The target is an MPN domain-containing protein from Verrucomicrobiota.

Target sequence: MSTGSGRPHGLRDLPLEERPQERLERHGPTPLSDKELLAMLIRSGTAGRDVLALAEDLIREAGSLAGLLRWDVTDFQRIKGIGKIKALQLSTHVEIAKRMMGSERIRNAPLHDSRSVWEFLYPEVRSDSVERVWVLCLDRKNKLLRAEAVTSGTASGSLVHAREVFRPAIRHGASAVIIAHNHPSGDPSPSAADVRVTQKLQRAAEHLDIEFHDHVIIGEPESDPTGLGYYSFLENGMP

Starting binder sequence: MEPYSPYAIVRQMRRAVRRYGRDNRRRIRAEFRRIFRRYGLSRAERVRMLRMLASLLGGDFNPDFYLDL

Structure prediction before any mutation:
């Protein structure tokens, strides 16, 4: 049926040596293309669509394989041929990948000073268009136990609630915290609200017997008048 | 010698102040001296750590008592 249908129609229409599963079994995962790897996760196509075509659409719409890290379930469902079940499965795979990446970063995080805090978080926030507050939970030896975003898109009223900031620290038995947040403008200069929140959190930490190490505002060197790309309350004194 | 780590150094200094109380300057000086030696701090680094500690501890802590260490 080659004339009425394009080739390949699905994985079974490919020569045995070209099928992603066969290539995976013979050569391992390394020589497989991005679309072949995604195809193995999707497993099957839908009516009228083969799985390699679906994988190619995903990569094209995301701009790259890495672009899928920003997608949620609804983004996956916009792709023709991906229903709710496949979208949930793909979202789960993305979350697993994020946790694998995050676990290695936490294990290896050298949070010795405010610059290293910026280096750790900048990749996480550089593309964010909203302010996001992060709590870095530390043990007694300043080893990172957990890095957790505690607010997202909250711009009004109360920037940060002490309850929300210290919940992960208490849950994970942290003896110290570093607070950080980004300014989407890239200018890390503290606002008056940032100063007030920092003082509030420092007092709350004292009552909880959790050491407050620093509050680091994450920006970009090009947008920072000082050229550093971050502002550390510890290094500049609490206003 | 331990690698340079401002967060670790300031944390140890803060714990020493909490352990002995701000008024026990003799014991605090001894502990700060041990910490500075452990990390091999230059004079400029010692001053910087003391200023950072003062920022964390607030009004009743006077770093000037320790600048000669």
């Amino acid at each position: 049926m080659s004339t009425g249908s394009g080739r390949p129609h699905g994985l079974r229409d490919l020569p045995l040596e070209e099928r992603p599963q066969e290539r995976l079994e013979r050569h391992g995962p390394t020589p497989l293309s991005d679309k072949e790897l995604l195809a193995m996760l999707i497993r099957s196509g839908t009516a009228g669509r083969d799985v390699l075509a679906l994988a190619e659409d995903l990569i094209r719409e995301a701009g790259s394989l890495a672009g899928l890290l920003r997608w949620d379930v609804t983004d996956f469902q916009r792709i023709k041929g991906i229903g709710k079940i496949k979208a949930l499965q793909l979202s789960t795979h993305v979350e697993i990948a994020k946790r694998m990446m995050g676990s290695e970063r936490i294990r290896n995080a050298p949070l010795h000073d405010s610059r290293s805090v910026w280096e750790f978080l900048y990749p996480e926030v550089r593309s964010d268009s909203v302010e996001r507050v992060w709590v870095l939970c530390l043990d007694r030896k300043n080893k990172l136990l957990r890095a957790e975003a505690v607010t997202s898109g909250t711009a009004s009223g109360s920037l940060v609630h002490a309850r929300e900031v210290f919940r992960p620290a208490i849950r994970h038995g942290a003896s110290a915290v570093i607070i950080a947040h980004n300014h989407p403008s890239g200018d890390p200069s503290p606002s008056a609200a940032d100063v007030r929140v920092t003082q509030k959190l420092q007092r709350a930490a004292e009552h909880l017997d959790i050491e407050f190490h620093d509050h680091v505002i994450i920006g970009e060197p090009e947008s920072d008048p000082t050229g550093l790309g971050y502002y550390s309350f510890l290094e500049n004194g609490m206003p | 010698m331990e690698p340079y780590s401002p967060y670790a150094i300031v944390r140890q200094m803060r714990r020493a102040v909490r352990r002995y109380g701000r008024d026990n300057r003799r014991r605090i000086r001894a502990e700060f001296r041990r910490i500075f030696r452990r990390y091999g701090l230059s004079r400029a680094e010692r001053v910087r750590m003391l200023r950072m500690l003062a920022s964390l501890l607030g009004g009743d802590f006077n770093p000037d008592f320790y600048l000669d260490l």

All structures and binding outcomes described here are computed predictions, not measurements.

Round 1 combines Tyr7Ala, Arg18Lys and Arg48Leu in the starting binder. Tyr7, in the first helix, lies against target His112, Asp113, Val117, Ile178, Asp214 and Leu234, and hydrogen-bonds to His112, Ser114 and Asp214. Arg18 grazes target Asp209 and Glu211, and Arg48, in the third helix, forms a salt bridge with target Glu235. Once these substitutions are introduced, the predicted interaction weakens sharply, and they are discarded. No reliable binding geometry emerges. Removing the tyrosine ring is a plausible cause, although the three changes cannot be separated.

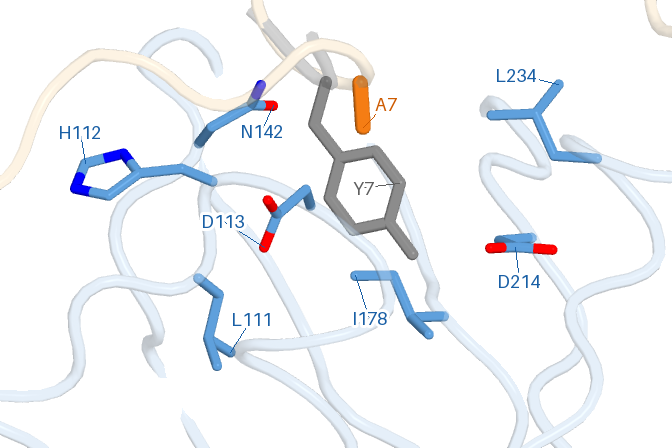
Tyr7Ala overlaid on the earlier pose near target His112, Ile178, Asp214 and Leu234, with the old side chain gray, the new one orange and target residues blue. Dashes in these pictures mark polar contacts in a single prediction; the text follows the consensus of the predictions, so the two can differ.

Round 2 makes Ala8Leu in the first helix, where alanine only brushes target Asn142. The substitution counts as a gain for predicted binding and enters the working design. Leucine rests against Asn142, probably covering surface that a methyl group cannot reach. This appears to outweigh the loss of other contacts, including the bridge from binder Arg48 to target Glu235.

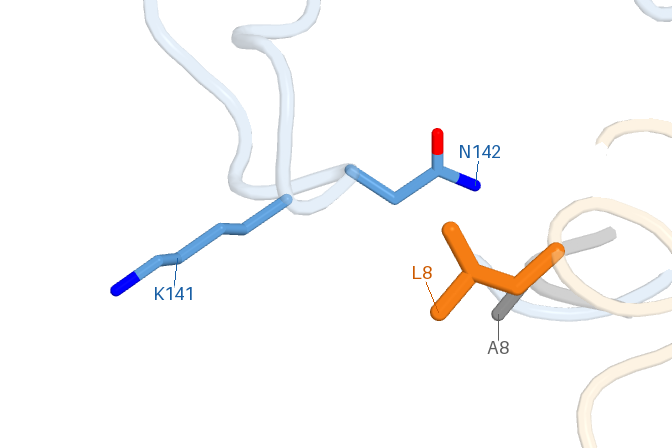
Ala8Leu beside target Lys141 and Asn142.

Round 3 tests Pro6Ala near the start of the first helix, where proline contacts target Asp113. If the binder takes on this substitution, its engagement will likely be severely impaired, so proline stays. The backbone hydrogen bond to target His112 moves from binder Tyr7 to Ala6, suggesting that the rigid proline holds this segment in register.

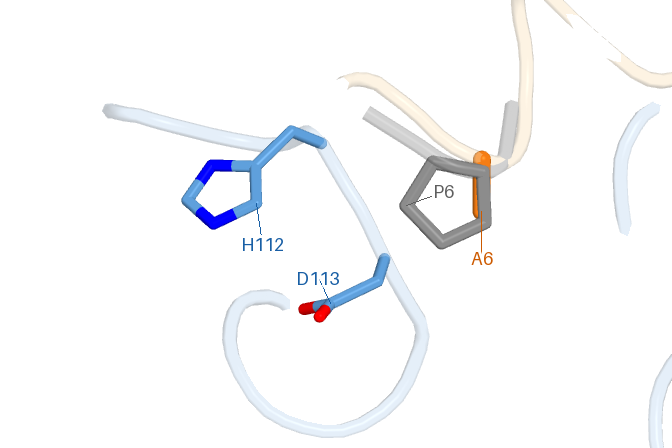
Pro6Ala beside target His112 and Asp113.

Round 4 introduces Ser5Asn in the preceding loop, where serine lies against target His112. Predicted affinity turns out lower, and the variant is set aside. Asparagine keeps that contact and binder Arg48 regains its salt bridge, so the contacts do not explain the decline.

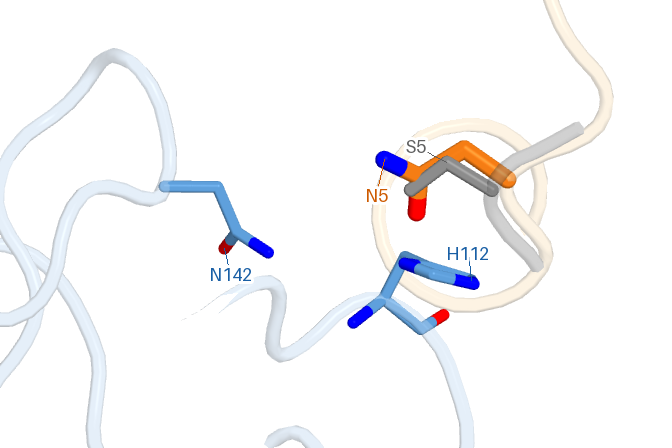
Ser5Asn near target His112 and Asn142.

Round 5 replaces the binder proline touching target Asp113 through Pro6Gln. With glutamine in place, the modelled interaction weakens greatly, and the working design is unchanged. Gln6 still touches Asp113, and new contacts appear elsewhere, but it too takes the His112 backbone bond from binder Tyr7. The same shift with two dissimilar side chains points to a need for proline's backbone constraint.

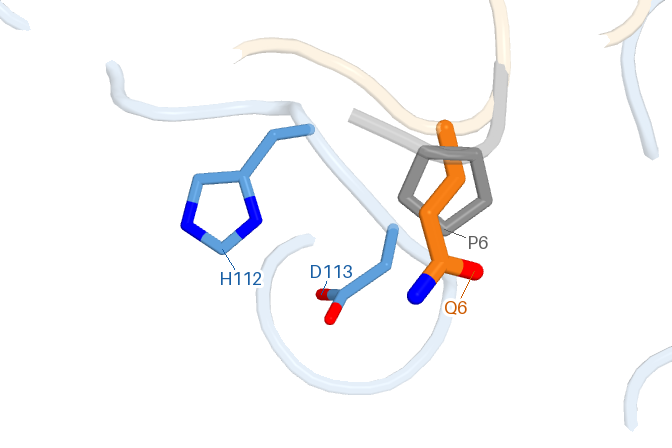
Pro6Gln beside target His112 and Asp113.

Round 6 makes Tyr7Gln alone, at the residue nestled among target Val117, Ile178, His213, Asp214 and Leu234. This rates as a heavy loss for predicted binding and is rejected. The binder has no dependable placement. Glutamine can form hydrogen bonds, but presumably cannot replace a broad ring against these largely nonpolar surfaces.

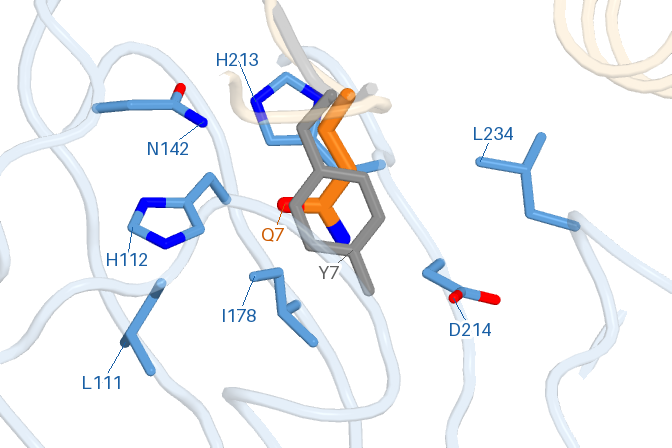
Tyr7Gln overlaid on the earlier pose near target His112, Ile178, Asp214 and Leu234.

Round 7 combines Tyr7Lys, Arg14Asn and Leu56Pro. Tyr7 occupies the same site, Arg14 skims target Glu206, and Leu56 contacts target Leu234 and Met238. Should the binder adopt all three, engagement is expected to suffer badly, and none is kept. Again no credible complex forms. Burying a lysine charge or placing proline in the third helix could each be responsible.

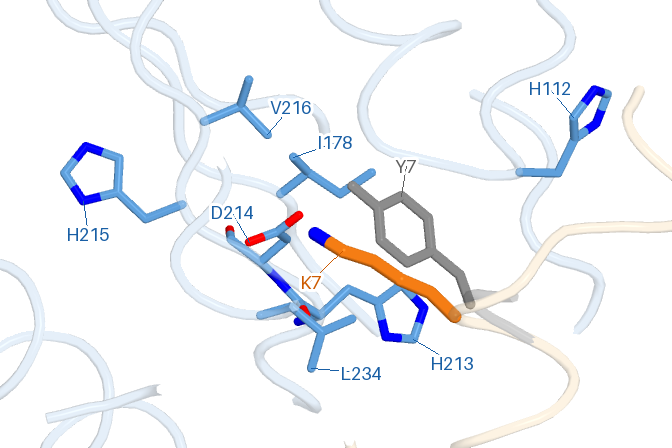
Tyr7Lys overlaid on the earlier pose near target Ile178, His213, Asp214 and Leu234.

Round 8 brings together Ser5Asn, Arg11Ser and Leu56Ala. Ser5 touches target His112, and Leu56 meets target Leu234 and Met238. Arg11, in the first helix, contacts target Arg140 and His213 and forms a salt bridge with Glu211. Computed affinity comes out higher, and all three join the working design. Ser11 hydrogen-bonds to Glu211, while Ala56 only grazes Leu234. Binder Arg14 now bridges to Glu211, Leu8 reaches target Lys141, and Ser55 bonds to the Leu234 backbone. Smaller side chains may let the helices settle closer, but no single substitution can be credited, and Ser5Asn alone was unfavorable.

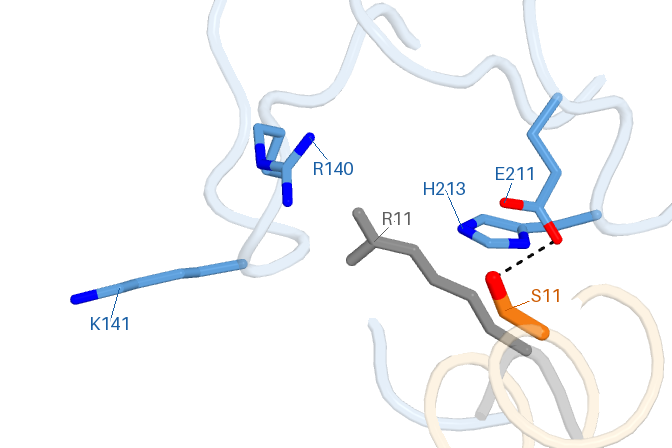
Arg11Ser near target Arg140, Lys141, Glu211 and His213.

Round 9 tests Tyr7Phe, removing the hydroxyl from a residue that hydrogen-bonds to target His112, Ser114 and Asp214. After this substitution, the predicted interaction persists essentially unaltered, and tyrosine is retained. Phenylalanine keeps the packing and the His112 backbone bond and adds target Leu111, but loses the bonds to Ser114 and Asp214. The ring therefore seems to matter more than the hydroxyl.

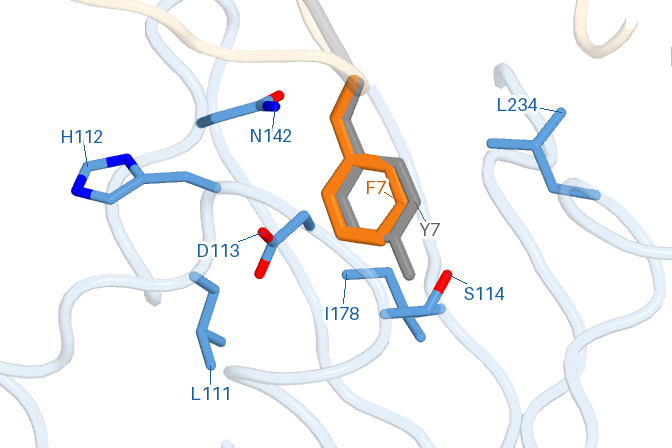
Tyr7Phe among target Leu111, His112, Ser114, Ile178 and Leu234.

Round 10 makes Leu8Tyr, where leucine lies along target Lys141 and Asn142. The change amounts to a loss for modelled binding and is dropped. Tyrosine touches the same residues, but binder Arg14 trades its Glu211 salt bridge for a bond to the target Phe212 backbone. The bulkier ring may nudge the helix out of position.

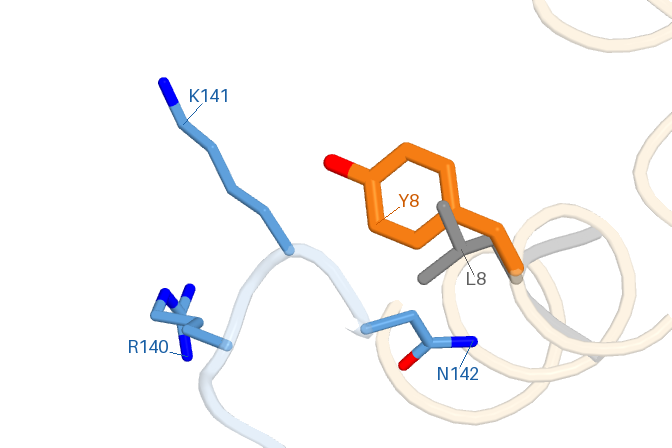
Leu8Tyr beside target Arg140, Lys141 and Asn142.

Round 11 combines Tyr4Lys, Tyr7Met and Ala56Val. Tyr4, in the opening loop, brushes target His112, Tyr7 fills its site between target Ile178 and Leu234, and Ala56 grazes Leu234. If the binder carries these, engagement will likely be much impaired, so they are abandoned. Lys4 makes no lasting contact and Val56 remains marginal. Met7 still reaches Ile178 but loses Leu234 and the His112 backbone bond, while binder Leu8 and Arg14 lose their partners. A flexible hydrophobic chain may be a poor stand-in for the ring, though it is not tested alone.

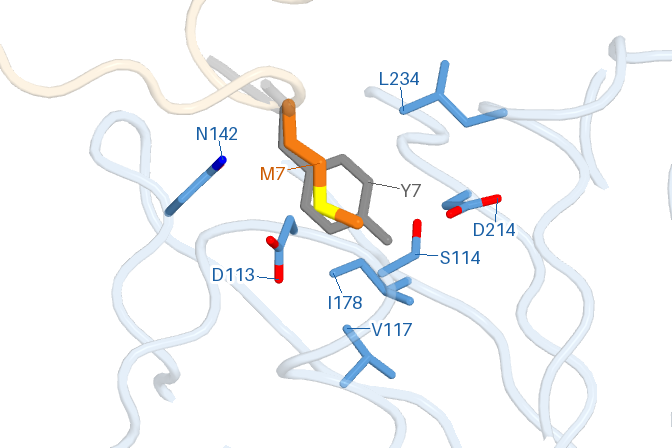
Tyr7Met among target Asp113, Ser114, Ile178, Asp214 and Leu234.

Round 12 introduces Met52Leu in the third helix, where methionine rests against target Leu234 and Glu235. Predicted affinity proves higher, and Leu52 enters the working design. The partners are unchanged, so the contacts offer no direct explanation. The less flexible leucine may fit this surface more snugly.

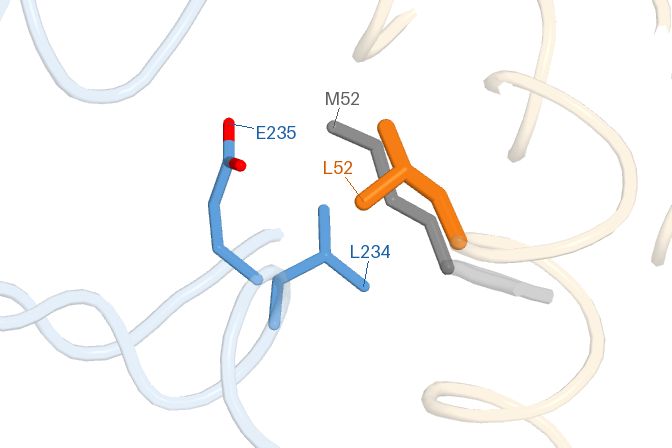
Met52Leu against target Leu234 and Glu235.

Round 13 combines Tyr7Phe, Arg14Lys and Leu67Tyr. Tyr7 sits among target His112, Ile178 and Leu234, Arg14 pairs with target Glu211, and Leu67, in the terminal loop, has no stable partner. Once these are introduced, the computed interaction stays about the same, and the working design stands. Phe7 preserves the ring packing, Lys14 keeps the salt bridge, and Tyr67 remains off the interface, consistent with each contact retaining its essential chemistry.

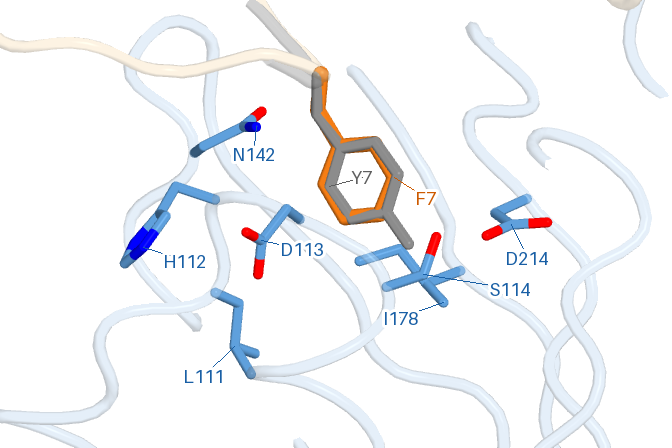
Tyr7Phe near target Leu111, His112, Ile178 and Asp214.

Round 14 makes Tyr7Thr, Ser11Arg and Ser55Tyr. Tyr7 holds its usual contacts, Ser11 now only skims target Glu211 and His213, and Ser55 hydrogen-bonds to the backbone of target Leu234 and Met238. The set ranks as a major loss for predicted binding and is discarded. No trustworthy pose is found. Losing the ring could suffice, although crowding at binder positions 11 and 55 may contribute.

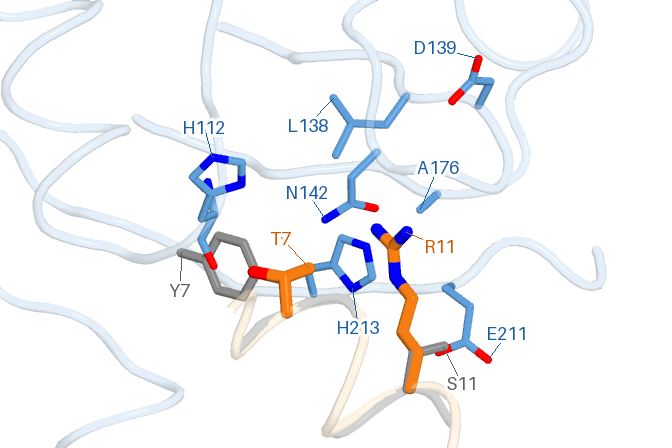
Tyr7Thr and Ser11Arg overlaid on the earlier pose near target His112, Asn142, Glu211 and His213.

Round 15 tests Gly59Pro at a loop position with no persistent target contact. With this substitution, engagement is expected to be preserved, and glycine stays. Proline also remains clear of the target, which probably explains the tolerance.

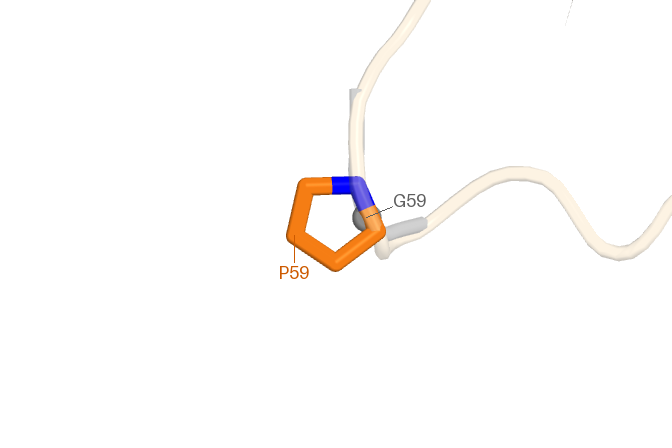
Gly59Pro, with no target residue close enough to be drawn.

Round 16 introduces Ser55Ile in the third helix, replacing the serine bonded to the backbone of target Leu234 and Met238. Modelled affinity ends up lower, so serine is kept. Isoleucine cannot form those side-chain hydrogen bonds and only brushes target Phe233, Leu234, Glu235 and Gly237. This exposed backbone appears to suit a small polar partner.

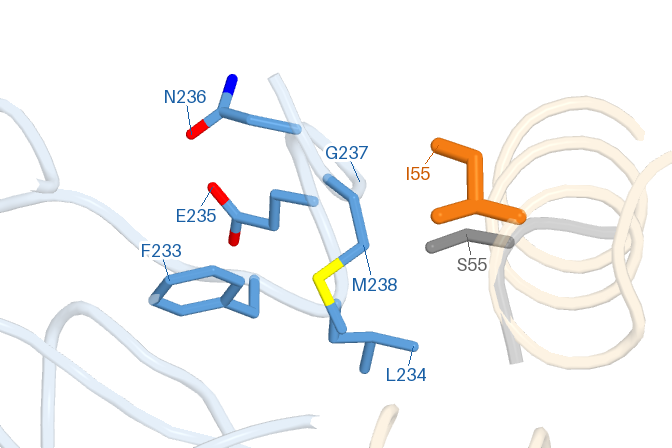
Ser55Ile near target Phe233, Leu234, Glu235, Gly237 and Met238.

Round 17 makes Arg18Leu in the first helix, where arginine now lacks a steady target partner. After the change, the predicted interaction is essentially unaltered, and it is not adopted. Leucine makes no lasting contact either, suggesting a peripheral position.

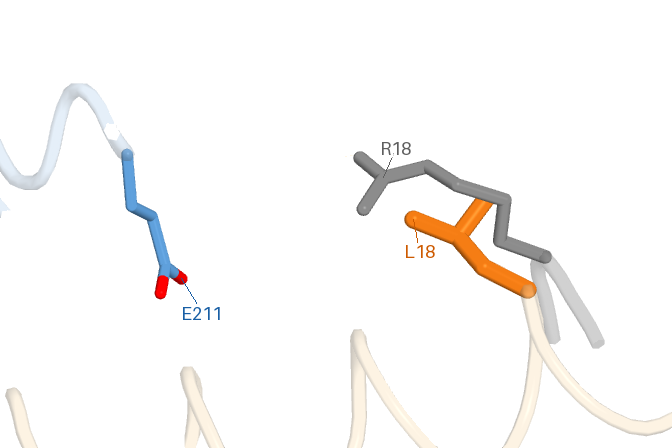
Arg18Leu near target Glu211.

Round 18 tests Tyr4Leu, where the loop tyrosine lightly touches target His112. This registers as a loss for predicted binding and is rejected. Leucine makes a similarly faint contact, and binder Arg14 gains a bond to the target Phe212 backbone, so the contacts leave the decline unexplained.

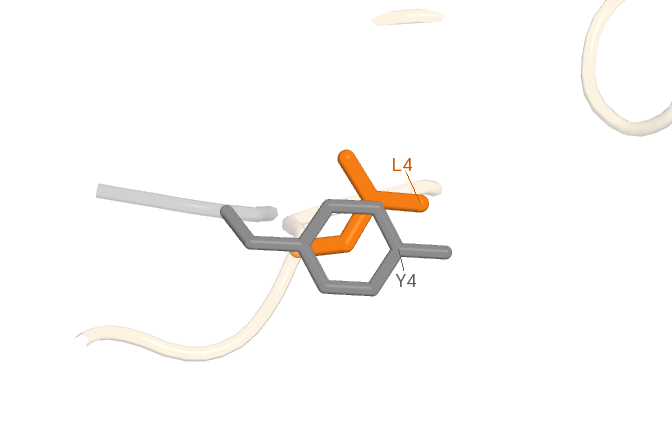
Tyr4Leu, with no target residue close enough to be drawn.

The best design overall is that of round 12, carrying Ser5Asn, Ala8Leu, Arg11Ser, Met52Leu and Leu56Ala. It is predicted to bind far better than the starting binder, with a confidently modelled interface.

Final binder sequence: MEPYNPYLIVSQMRRAVRRYGRDNRRRIRAEFRRIFRRYGLSRAERVRMLRLLASALGGDFNPDFYLDL

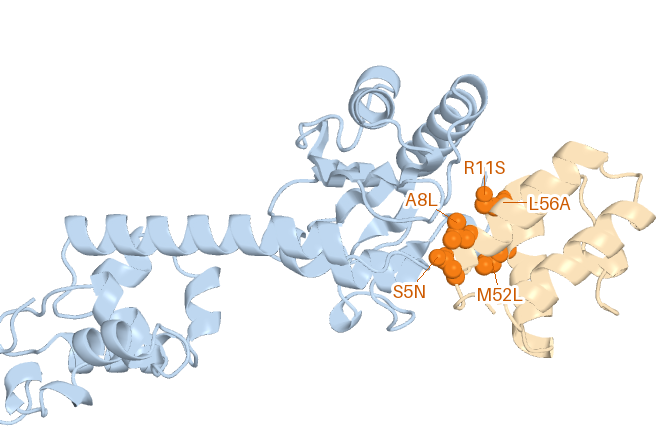
The final complex, with the target pale blue, the binder pale orange and side chains that differ from the start as orange spheres.

The predictions favor an aromatic ring at binder position 7, tyrosine or phenylalanine, seated among target Val117, Ile178, His213, Asp214 and Leu234. Proline at position 6 appears to maintain that residue's backbone bond to target His112. Position 8 prefers leucine to alanine or tyrosine against target Lys141 and Asn142, and either arginine or lysine at position 14 can pair with target Glu211.

On the third helix, the predictions favor leucine at position 52 against target Leu234 and Glu235, and serine at position 55 bonded to the target backbone, while binder Arg48 bridges to Glu235. Small residues at binder positions 11 and 56 are supported only as part of a combination, and positions 18, 59 and 67 tolerate the changes tried. The predictions argue against removing the ring at position 7, replacing Pro6, exchanging Tyr4 for leucine, or putting a bulky nonpolar side chain in place of Ser55.